An aspartate on a short loop, with an arginine on the strand at either side, is the landmark of this site on a PDZ domain-containing protein from Actinomadura. The binder is an antibody Fv. Every structure and binding outcome here is a prediction, with no affinity experiment behind it.

Target sequence: MIAMSTMKAPTTHGRIAAKYHNDWGKGPRVMSVEQGSKTAKSGLMVDDIIMKIDGKPCKTKAEMDAALADKRAGNPVSVVVDRDGRNTAFNVTLDPA

Starting Fv: VH: QVQLVQSGGGVVQPGRSLKLSCLASGYSITDYNSNWVKQRPGRGLEWIGRIFHDGSYTHYNQDFKDRFTISRDKSKNTLYLQMNSLRPEDTAVYYCARSEDGAFSDWGQGTLVTVSS VL: DIQMTQSPSTLSASVGDRVTITCKASENIVIYLSWYQQKPGKAPKLLIYGASKLQTGVPSRFSGSGSGTDFTLTISSLQPDDFATYYCGQTFSHPRTFGQGTKVEVK

Folding the sequences together gives this model.
């Protein structure tokens, strides 16, 4: 009887809590960041263009999704953005999907 | 030394058009996002919009989107604000501004536009 | 749109006074707030960005604090050069919006 089974809900898939517009050949441009999210607290700003996640180039929303595929809520990821014409690197703590 | 020098203002009649210029020096406008800001006399600041450093996208405050167009000429290192169908409430000082870290780090001296009959 | 409300609208002060200006956002903007100084006939000048980071070349008597919806600009000891109008502006979302301004004038 004592399987010390810890019946925890599966860790939720992680996401960067923002809305995007994806220009041709550019990375996803942040159009808004969710109010109160870990994404917002991590420093993502409107108009940032996502360039890399954990060193993986991201030219599309699909490539961003692929870079996050194995990540869970609460996991950190390293993000490089184009911010006002400068590459800026920081960590984002992922929100629940 | 970063400098933004503005020109192109003046007195115009309602319904006319005007194009403002903002000449940047000390940096390339292809390296920073650029903005236009309106300030009516004795009033606060109102953001008009921004053009991205690569020129691929311009984001407008919806209050201005129908009549105002932001553009640039990379070869002249110059930003423009095209203002159409001008109204008396467009009477204001207009500033261009460079962005850094989301904030407006450097501003032009401002250009007065007066719309009256 | 995020409304930014400054208090007070006008403040009378003497050289040497500690001056405090507040800015309230209608929505949580985390720390994405800037402060600007403007003198008559001049363009605004950036003082503070990211709620508390001092722009290069700005005297250390200026400081900013706050997060979420409530933010404060403080001038620790007012100087003659500091009589001006001050604006807060949010950089969290579009459209970018500014407070209505606080005029700091000679008592």
């Amino acid at each position: 009887m004592i399987a010390m089974s810890t019946m925890k809900a599966p860790t939720t898939h992680g996401r960067i809590a923002a809305k995007y517009h994806n220009d041709w050949g550019k990375g996803p441009r942040v159009m808004s960041v969710e109010q109160g999210s870990k994404t917002a607290k991590s420093g993502l700003m409107v108009d940032d263009i996502i360039m890399k996640i954990d060193g993986k180039p991201c030219k599309t929303k699909a490539e961003m999704d692929a870079a996050l595929a194995d990540k869970r809520a609460g996991n950190p990821v390293s993000v490089v953005v184009d911010r006002d014409g400068r590459n800026t690197a920081f960590n984002v703590t992922l929100d629940p999907a | 030394q970063v400098q933004l020098v503005q020109s192109g203002g003046g007195v115009v009649q309602p319904g006319r058009s005007l194009k403002l210029s903002c000449l940047a020096s000390g940096y390339s406008i292809t390296d920073y996002n650029s903005n236009w800001v309106k300030q009516r006399p004795g009033r606060g600041l109102e953001w008009i919009g921004r053009i991205f450093h690569d020129g691929s996208y311009t984001h407008y405050n919806q209050d201005f989107k129908d009549r105002f167009t932001i553009s640039r000429d990379k070869s002249k290192n110059t930003l423009y604000l095209q203002m159409n169908s001008l109204r008396p409430e467009d009477t204001a000082v207009y500033y261009c501004a460079r962005s850094e870290d989301g904030a407006f780090s450097d501003w032009g001296q401002g250009t007065l536009v007066t719309v009256s009959s | 749109d995020i409304q930014m409300t400054q208090s007070p609208s006008t403040l009378s002060a003497s050289v040497g006074d500690r001056v405090t200006i507040t800015c309230k956002a209608s929505e949580n903007i985390v720390i994405y707030l800037s402060w600007y100084q403007q003198k008559p006939g001049k363009a605004p000048k950036l003082l503070i960005y990211g709620a508390s980071k001092l722009q290069t070349g700005v005297p250390s008597r200026f400081s900013g604090s706050g997060s979420g919806t409530d933010f404060t600009l403080t001038i620790s000891s007012l100087q003659p050069d500091d009589f001006a109008t001050y604006y807060c502006g949010q950089t969290f979302s579009h459209p970018r919006t500014f407070g209505q301004g606080t005029k700091v004038e000679v008592k």

H: and L: mark the binder's heavy and light chains, and unprefixed residues belong to the target. Numbering runs sequentially along each chain, without an antibody scheme.

That aspartate is Asp84. At the start it forms hydrogen bonds with H:Asn33 and the CDR-H3 backbone, plus a salt bridge with H:Arg50. A second aspartate, Asp47, meets H:Arg50, L:Arg96 and L:His94. CDR-H2 covers the strand residues Arg29, Ile49 and Asp82, while CDR-L1 lies along Ala40 to Met45. Each design is built on, and compared with, the best so far, which I call the baseline.

Tyrosine in place of H:Phe52, with arginine in place of L:His94, is predicted to render the binder far less potent. The phenylalanine rests against Arg29, Asp47 and Ile49, and the histidine touches Val46 and hydrogen-bonds to Asp47. The variant has no reliable pose, so crowding around Asp47 by an extra hydroxyl and a longer side chain is only a guess.

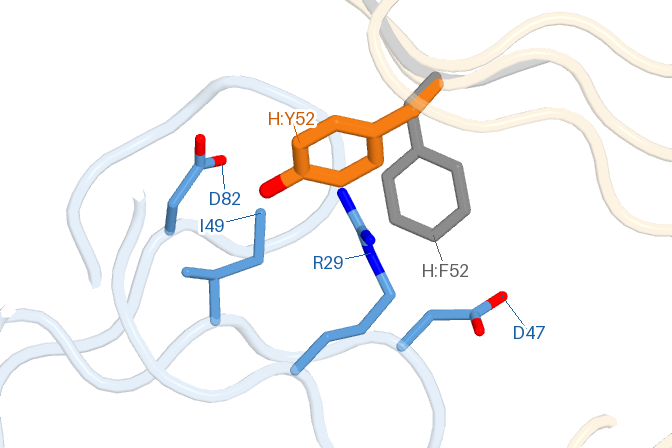
Tyrosine in place of H:Phe52 is overlaid on the earlier pose, with the old side chain gray, the new one orange, and target Arg29, Asp47, Ile49 and Asp82 blue. The close-ups each come from a single predicted structure, whose polar contacts are dashed; the text counts only contacts that most of the models share.

With proline in place of L:Thr91 and tyrosine in place of L:Phe92, the computed verdict is impaired binding. In CDR-L3, the proline settles against Met45, and the tyrosine hydrogen-bonds to the Ala40 backbone but lacks the phenylalanine's contact with Val33. Meanwhile L:Tyr32 loses its bond to Ala40, and H:Asp101 its backbone bond to Asp84. The new contacts apparently fail to repay those they disturb.

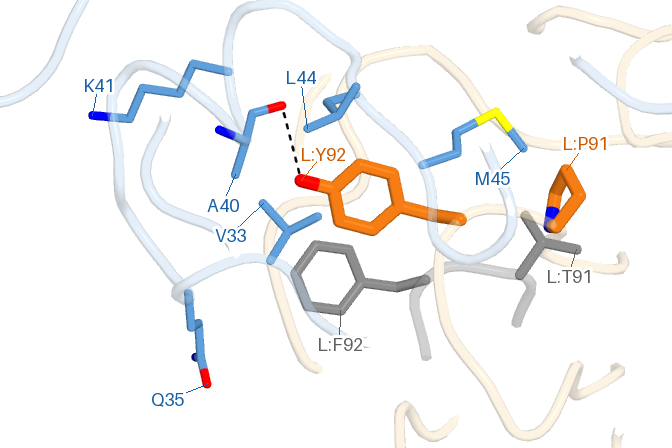
Proline in place of L:Thr91 and tyrosine in place of L:Phe92 appear with Val33, Ala40, Lys41 and Met45.

When arginine goes in place of H:Phe52 and leucine in place of L:Tyr32, binding is expected to weaken sharply. The arginine makes a salt bridge with Asp82 and bonds to the Asp47 backbone, yet L:His94 and L:Arg96 lose their polar links to Asp47. Leucine still touches Met45 but, having no hydroxyl, cannot reproduce the tyrosine's bonds to the backbone of Ala40, Gly43 and Leu44. Either loss could outweigh the new bridge.

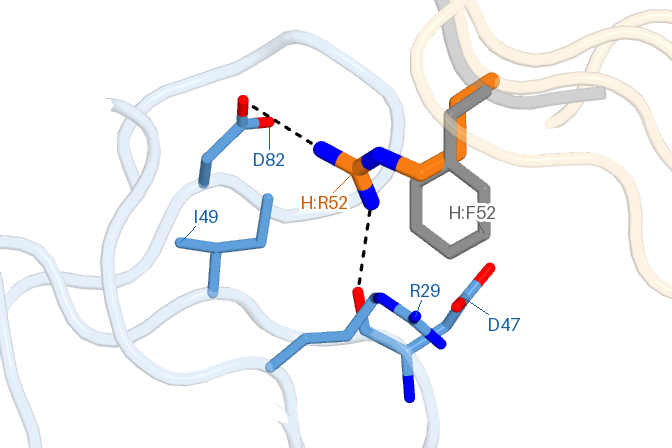
Arginine in place of H:Phe52 is shown with Arg29, Asp47, Ile49 and Asp82.

The design with glutamate in place of H:Tyr32 and asparagine in place of H:Glu100 trails the baseline badly in predicted binding. The CDR-H1 tyrosine lies against Arg86 and hydrogen-bonds to it, whereas H:Glu100 only grazes Asp84. A glutamate near an arginine sounds attractive, but no trustworthy complex emerges to show what happens.

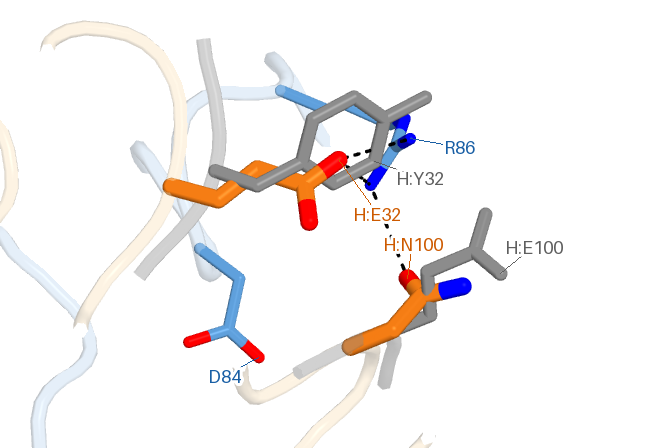
Glutamate in place of H:Tyr32 and asparagine in place of H:Glu100 appear with Asp84 and Arg86.

When histidine is put in place of H:Asn33 and glycine in place of H:Glu100, modelled binding is greatly weakened. The compact asparagine hydrogen-bonds directly to Asp84. A ring may fit poorly there, or glycine may loosen CDR-H3, but the variant's pose is too uncertain to tell.

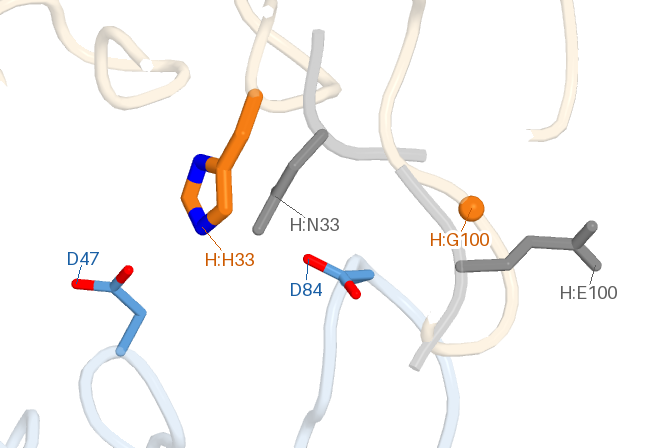
Histidine in place of H:Asn33 and glycine in place of H:Glu100 are drawn with Asp47 and Asp84.

Put simply, asparagine in place of both H:Gly55 and H:Asp101 is predicted to make this binder stick more tightly. Position H:55 has no lasting target contact before or after, and H:101 keeps its backbone bond to Asp84. The new feature is a salt bridge from H:Asp54 to Arg29. One replacement may help position that neighbour, and the other removes a negative charge near Asp84, but their effects cannot be separated. Both enter the baseline.

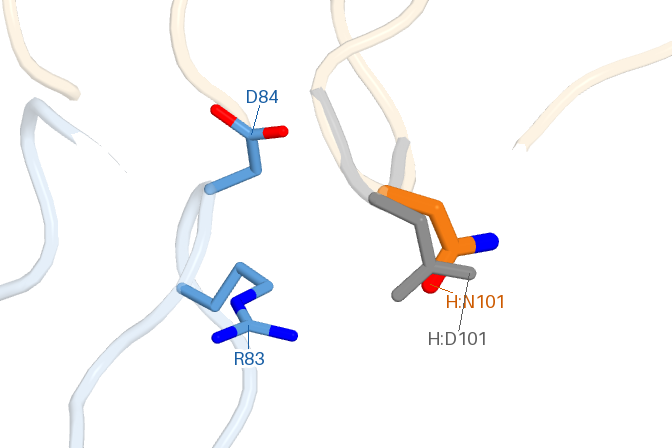
Asparagine in place of H:Asp101 is shown with Arg83 and Asp84.

Glycine in place of H:Tyr57, with leucine in place of L:His94, is expected to leave the binder much less potent. In the baseline, the tyrosine covers His21, Arg29 and Met31, which glycine has no side chain to do. Nor can leucine supply the histidine's hydrogen bond to Asp47. With no dependable pose, either remains a suspect.

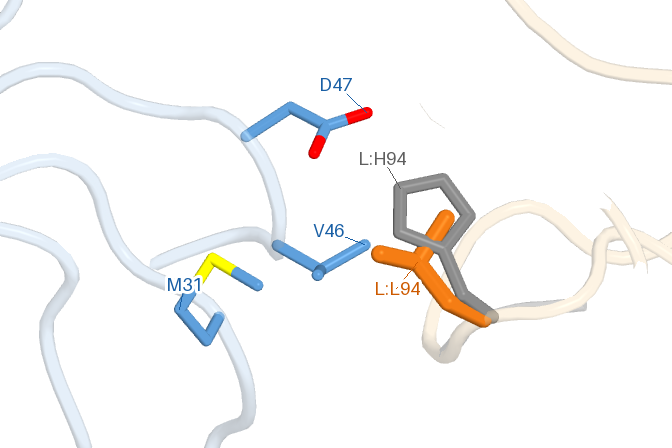
Leucine in place of L:His94 is overlaid on the earlier pose with Met31, Val46 and Asp47.

If tyrosine stands in place of H:Asp54 and isoleucine in place of L:Ser93, the predicted verdict is severe impairment. The tyrosine trades the Arg29 salt bridge for contact with Lys26, and the isoleucine leans on Val46, which serine hardly reaches. H:Arg50 loses its bridge to Asp84 and sits near the similarly charged Arg29. Added packing seems a poor exchange for these charge pairs.

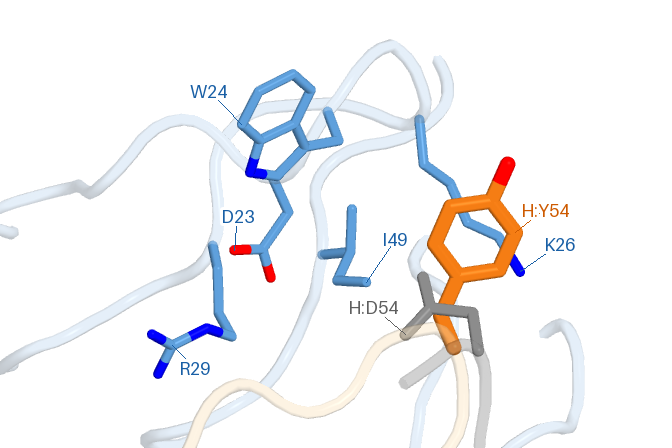
Tyrosine in place of H:Asp54 appears with Asp23, Trp24, Lys26, Arg29 and Ile49.

With glutamate in place of H:Tyr32 and isoleucine in place of H:Gly102, computed binding falls far behind the baseline. The tyrosine on Arg86 is removed again, along with a glycine whose backbone bonds to Asp84. A branched side chain might obstruct that close approach, though there is no credible pose to check.

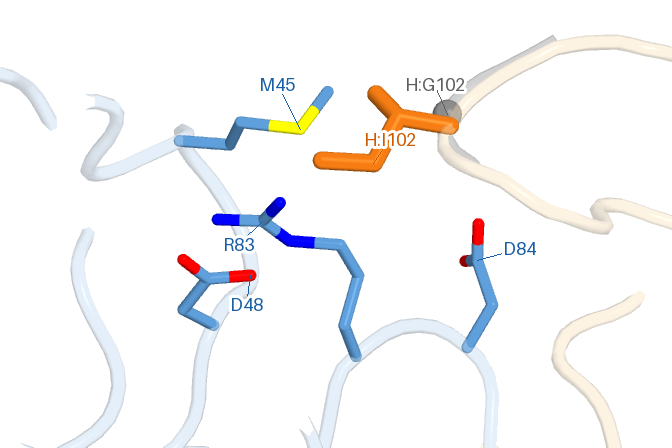
Isoleucine in place of H:Gly102 is overlaid on the earlier pose with Met45, Asp48, Arg83 and Asp84.

When leucine is introduced in place of H:Asp54 and methionine in place of L:Phe92, predicted binding is much weakened. Leucine has no charge to pair with Arg29, and flexible methionine replaces a ring seated on Val33 and Ala40. The variant cannot be placed with confidence, so the cause stays open.

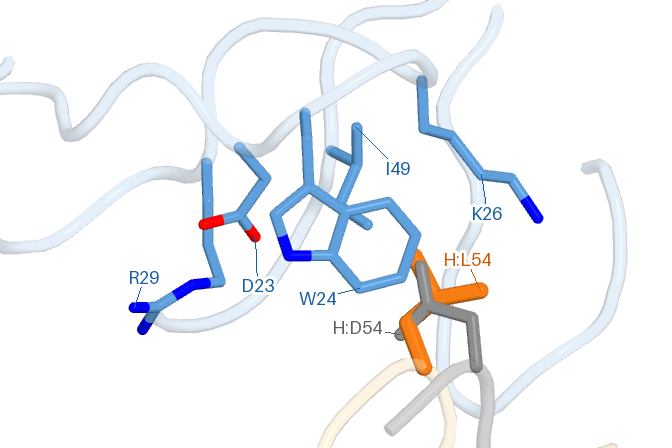
Leucine in place of H:Asp54 is drawn with Asp23, Trp24, Lys26, Arg29 and Ile49.

Arginine in place of H:Tyr32, with glutamine in place of H:Glu100, is predicted to leave the binder sticking about as before. The arginine merely brushes Asp84, Gly85 and Arg86, and the glutamine stays as peripheral as the glutamate. The tyrosine's bond to Arg86 therefore looks dispensable, unless the glutamine compensates. Neither replacement is kept.

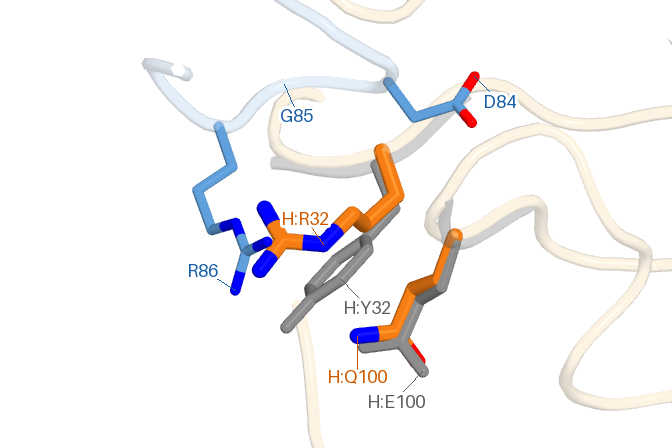
Arginine in place of H:Tyr32 and glutamine in place of H:Glu100 appear with Asp84, Gly85 and Arg86.

Serine in place of H:Ala103, with arginine in place of L:Tyr32, is predicted to render the binder more potent. In the current baseline, the tyrosine hydrogen-bonds only to the Gly43 backbone. Arginine reaches the backbone of Ala40, Gly43 and Leu44 while still lying against Gly43 and Met45, and its hydrogen-bond donors plausibly suit carbonyls exposed where a helix gives way to a loop. The gain comes despite H:Arg50 losing its Asp84 bridge and L:Phe92 leaving Val33. Position H:103 makes no steady contact either way, though serine could act indirectly. Both replacements join the baseline.

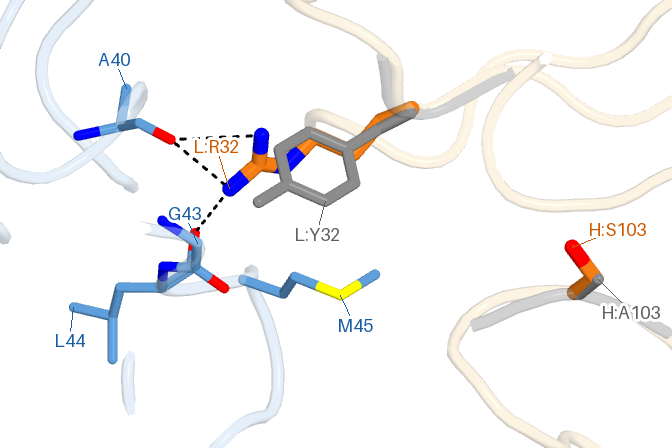
Arginine in place of L:Tyr32 and serine in place of H:Ala103 are shown with Ala40, Gly43, Leu44 and Met45.

With histidine in place of H:Tyr32 and leucine in place of L:His94, the computed verdict is a large impairment. The residues bonding to Arg86 and Asp47 are exchanged together, and no convincing pose results. Since H:32 has already tolerated one change, suspicion leans toward the leucine.

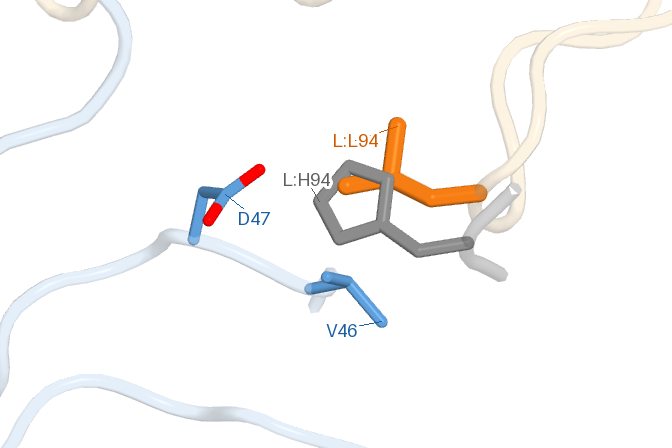
Leucine in place of L:His94 is shown with Val46 and Asp47.

When histidine goes in place of H:Tyr32 and alanine in place of H:Ser99, binding is expected to persist roughly unchanged. The histidine gives up Arg86 and only skims Asp84, while alanine sits against Asp84 as serine does. This further implicates the leucine at L:94 in the previous design. The baseline stays as it is.

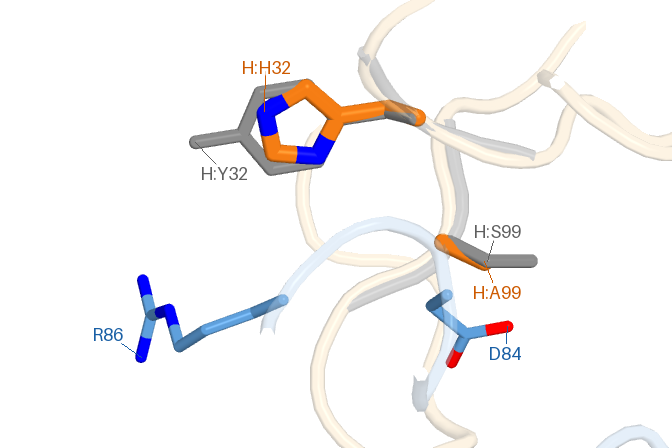
Histidine in place of H:Tyr32 and alanine in place of H:Ser99 appear with Asp84 and Arg86.

The design with valine in place of H:Thr58 and alanine in place of H:Ser99 resembles the baseline in predicted binding. Neither residue at H:58 steadily engages the target, and alanine again keeps the Asp84 contact, suggesting that the serine hydroxyl contributes little. Neither is carried forward.

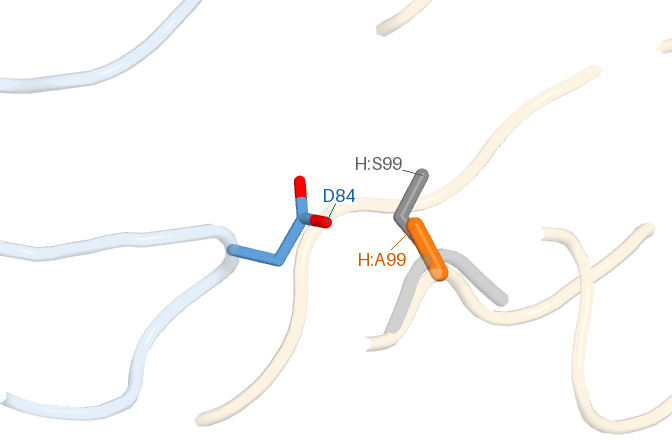
Alanine in place of H:Ser99 is drawn with Asp84.

When tyrosine is put in place of H:Arg50 and leucine in place of L:Glu27, modelled binding is greatly weakened. The arginine forms a salt bridge with Asp47, whereas the glutamate scarcely reaches Gln35. Losing that bridge is the likelier cause, although the replacements come together and the pose is unresolved.

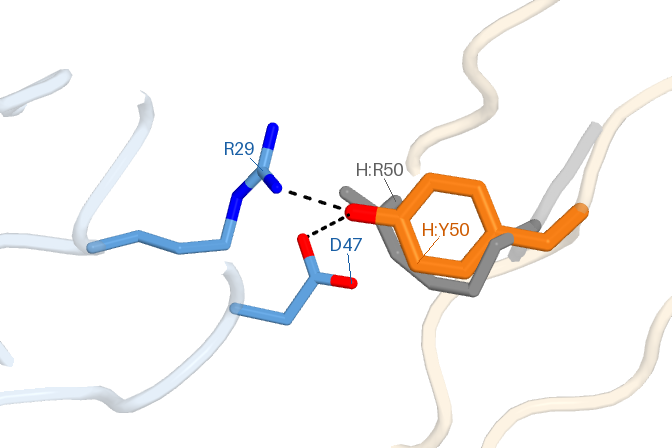
Tyrosine in place of H:Arg50 is shown with Arg29 and Asp47.

The best design overall has asparagine in place of H:Gly55 and H:Asp101, serine in place of H:Ala103, and arginine in place of L:Tyr32. It is predicted to bind far better than the start, with a confidently modelled interface.

Final Fv: VH: QVQLVQSGGGVVQPGRSLKLSCLASGYSITDYNSNWVKQRPGRGLEWIGRIFHDNSYTHYNQDFKDRFTISRDKSKNTLYLQMNSLRPEDTAVYYCARSENGSFSDWGQGTLVTVSS VL: DIQMTQSPSTLSASVGDRVTITCKASENIVIRLSWYQQKPGKAPKLLIYGASKLQTGVPSRFSGSGSGTDFTLTISSLQPDDFATYYCGQTFSHPRTFGQGTKVEVK

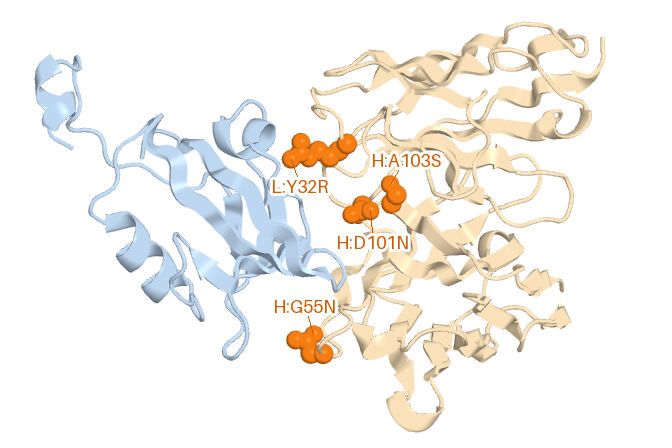
The whole final complex has the target in pale blue and the binder in pale orange, with side chains that differ from the start as orange spheres.

The predictions favor a binder that gives both aspartates polar partners. For Asp47, that means positive charge at H:50 and L:96 and a hydrogen-bonding histidine at L:94. For Asp84, it means asparagine at H:33, a small residue at H:99 and glycine at H:102, perhaps helped by a neutral H:101. They also favor an acid at H:54 facing Arg29, aromatic packing at H:52, H:57 and L:92, and a long hydrogen-bond donor such as arginine at L:32 for the backbone from Ala40 to Leu44. Because replacements come in pairs, these individual preferences are inferences.

There is some latitude at H:58 and at H:32, where arginine and histidine are tolerated, though both designs with glutamate at H:32 fare badly. The predictions argue against hydrophobic replacements for the polar partners of Asp47 and Arg29, against extra bulk at H:33 or H:102, and against gaining a new contact at the expense of the network around Asp47.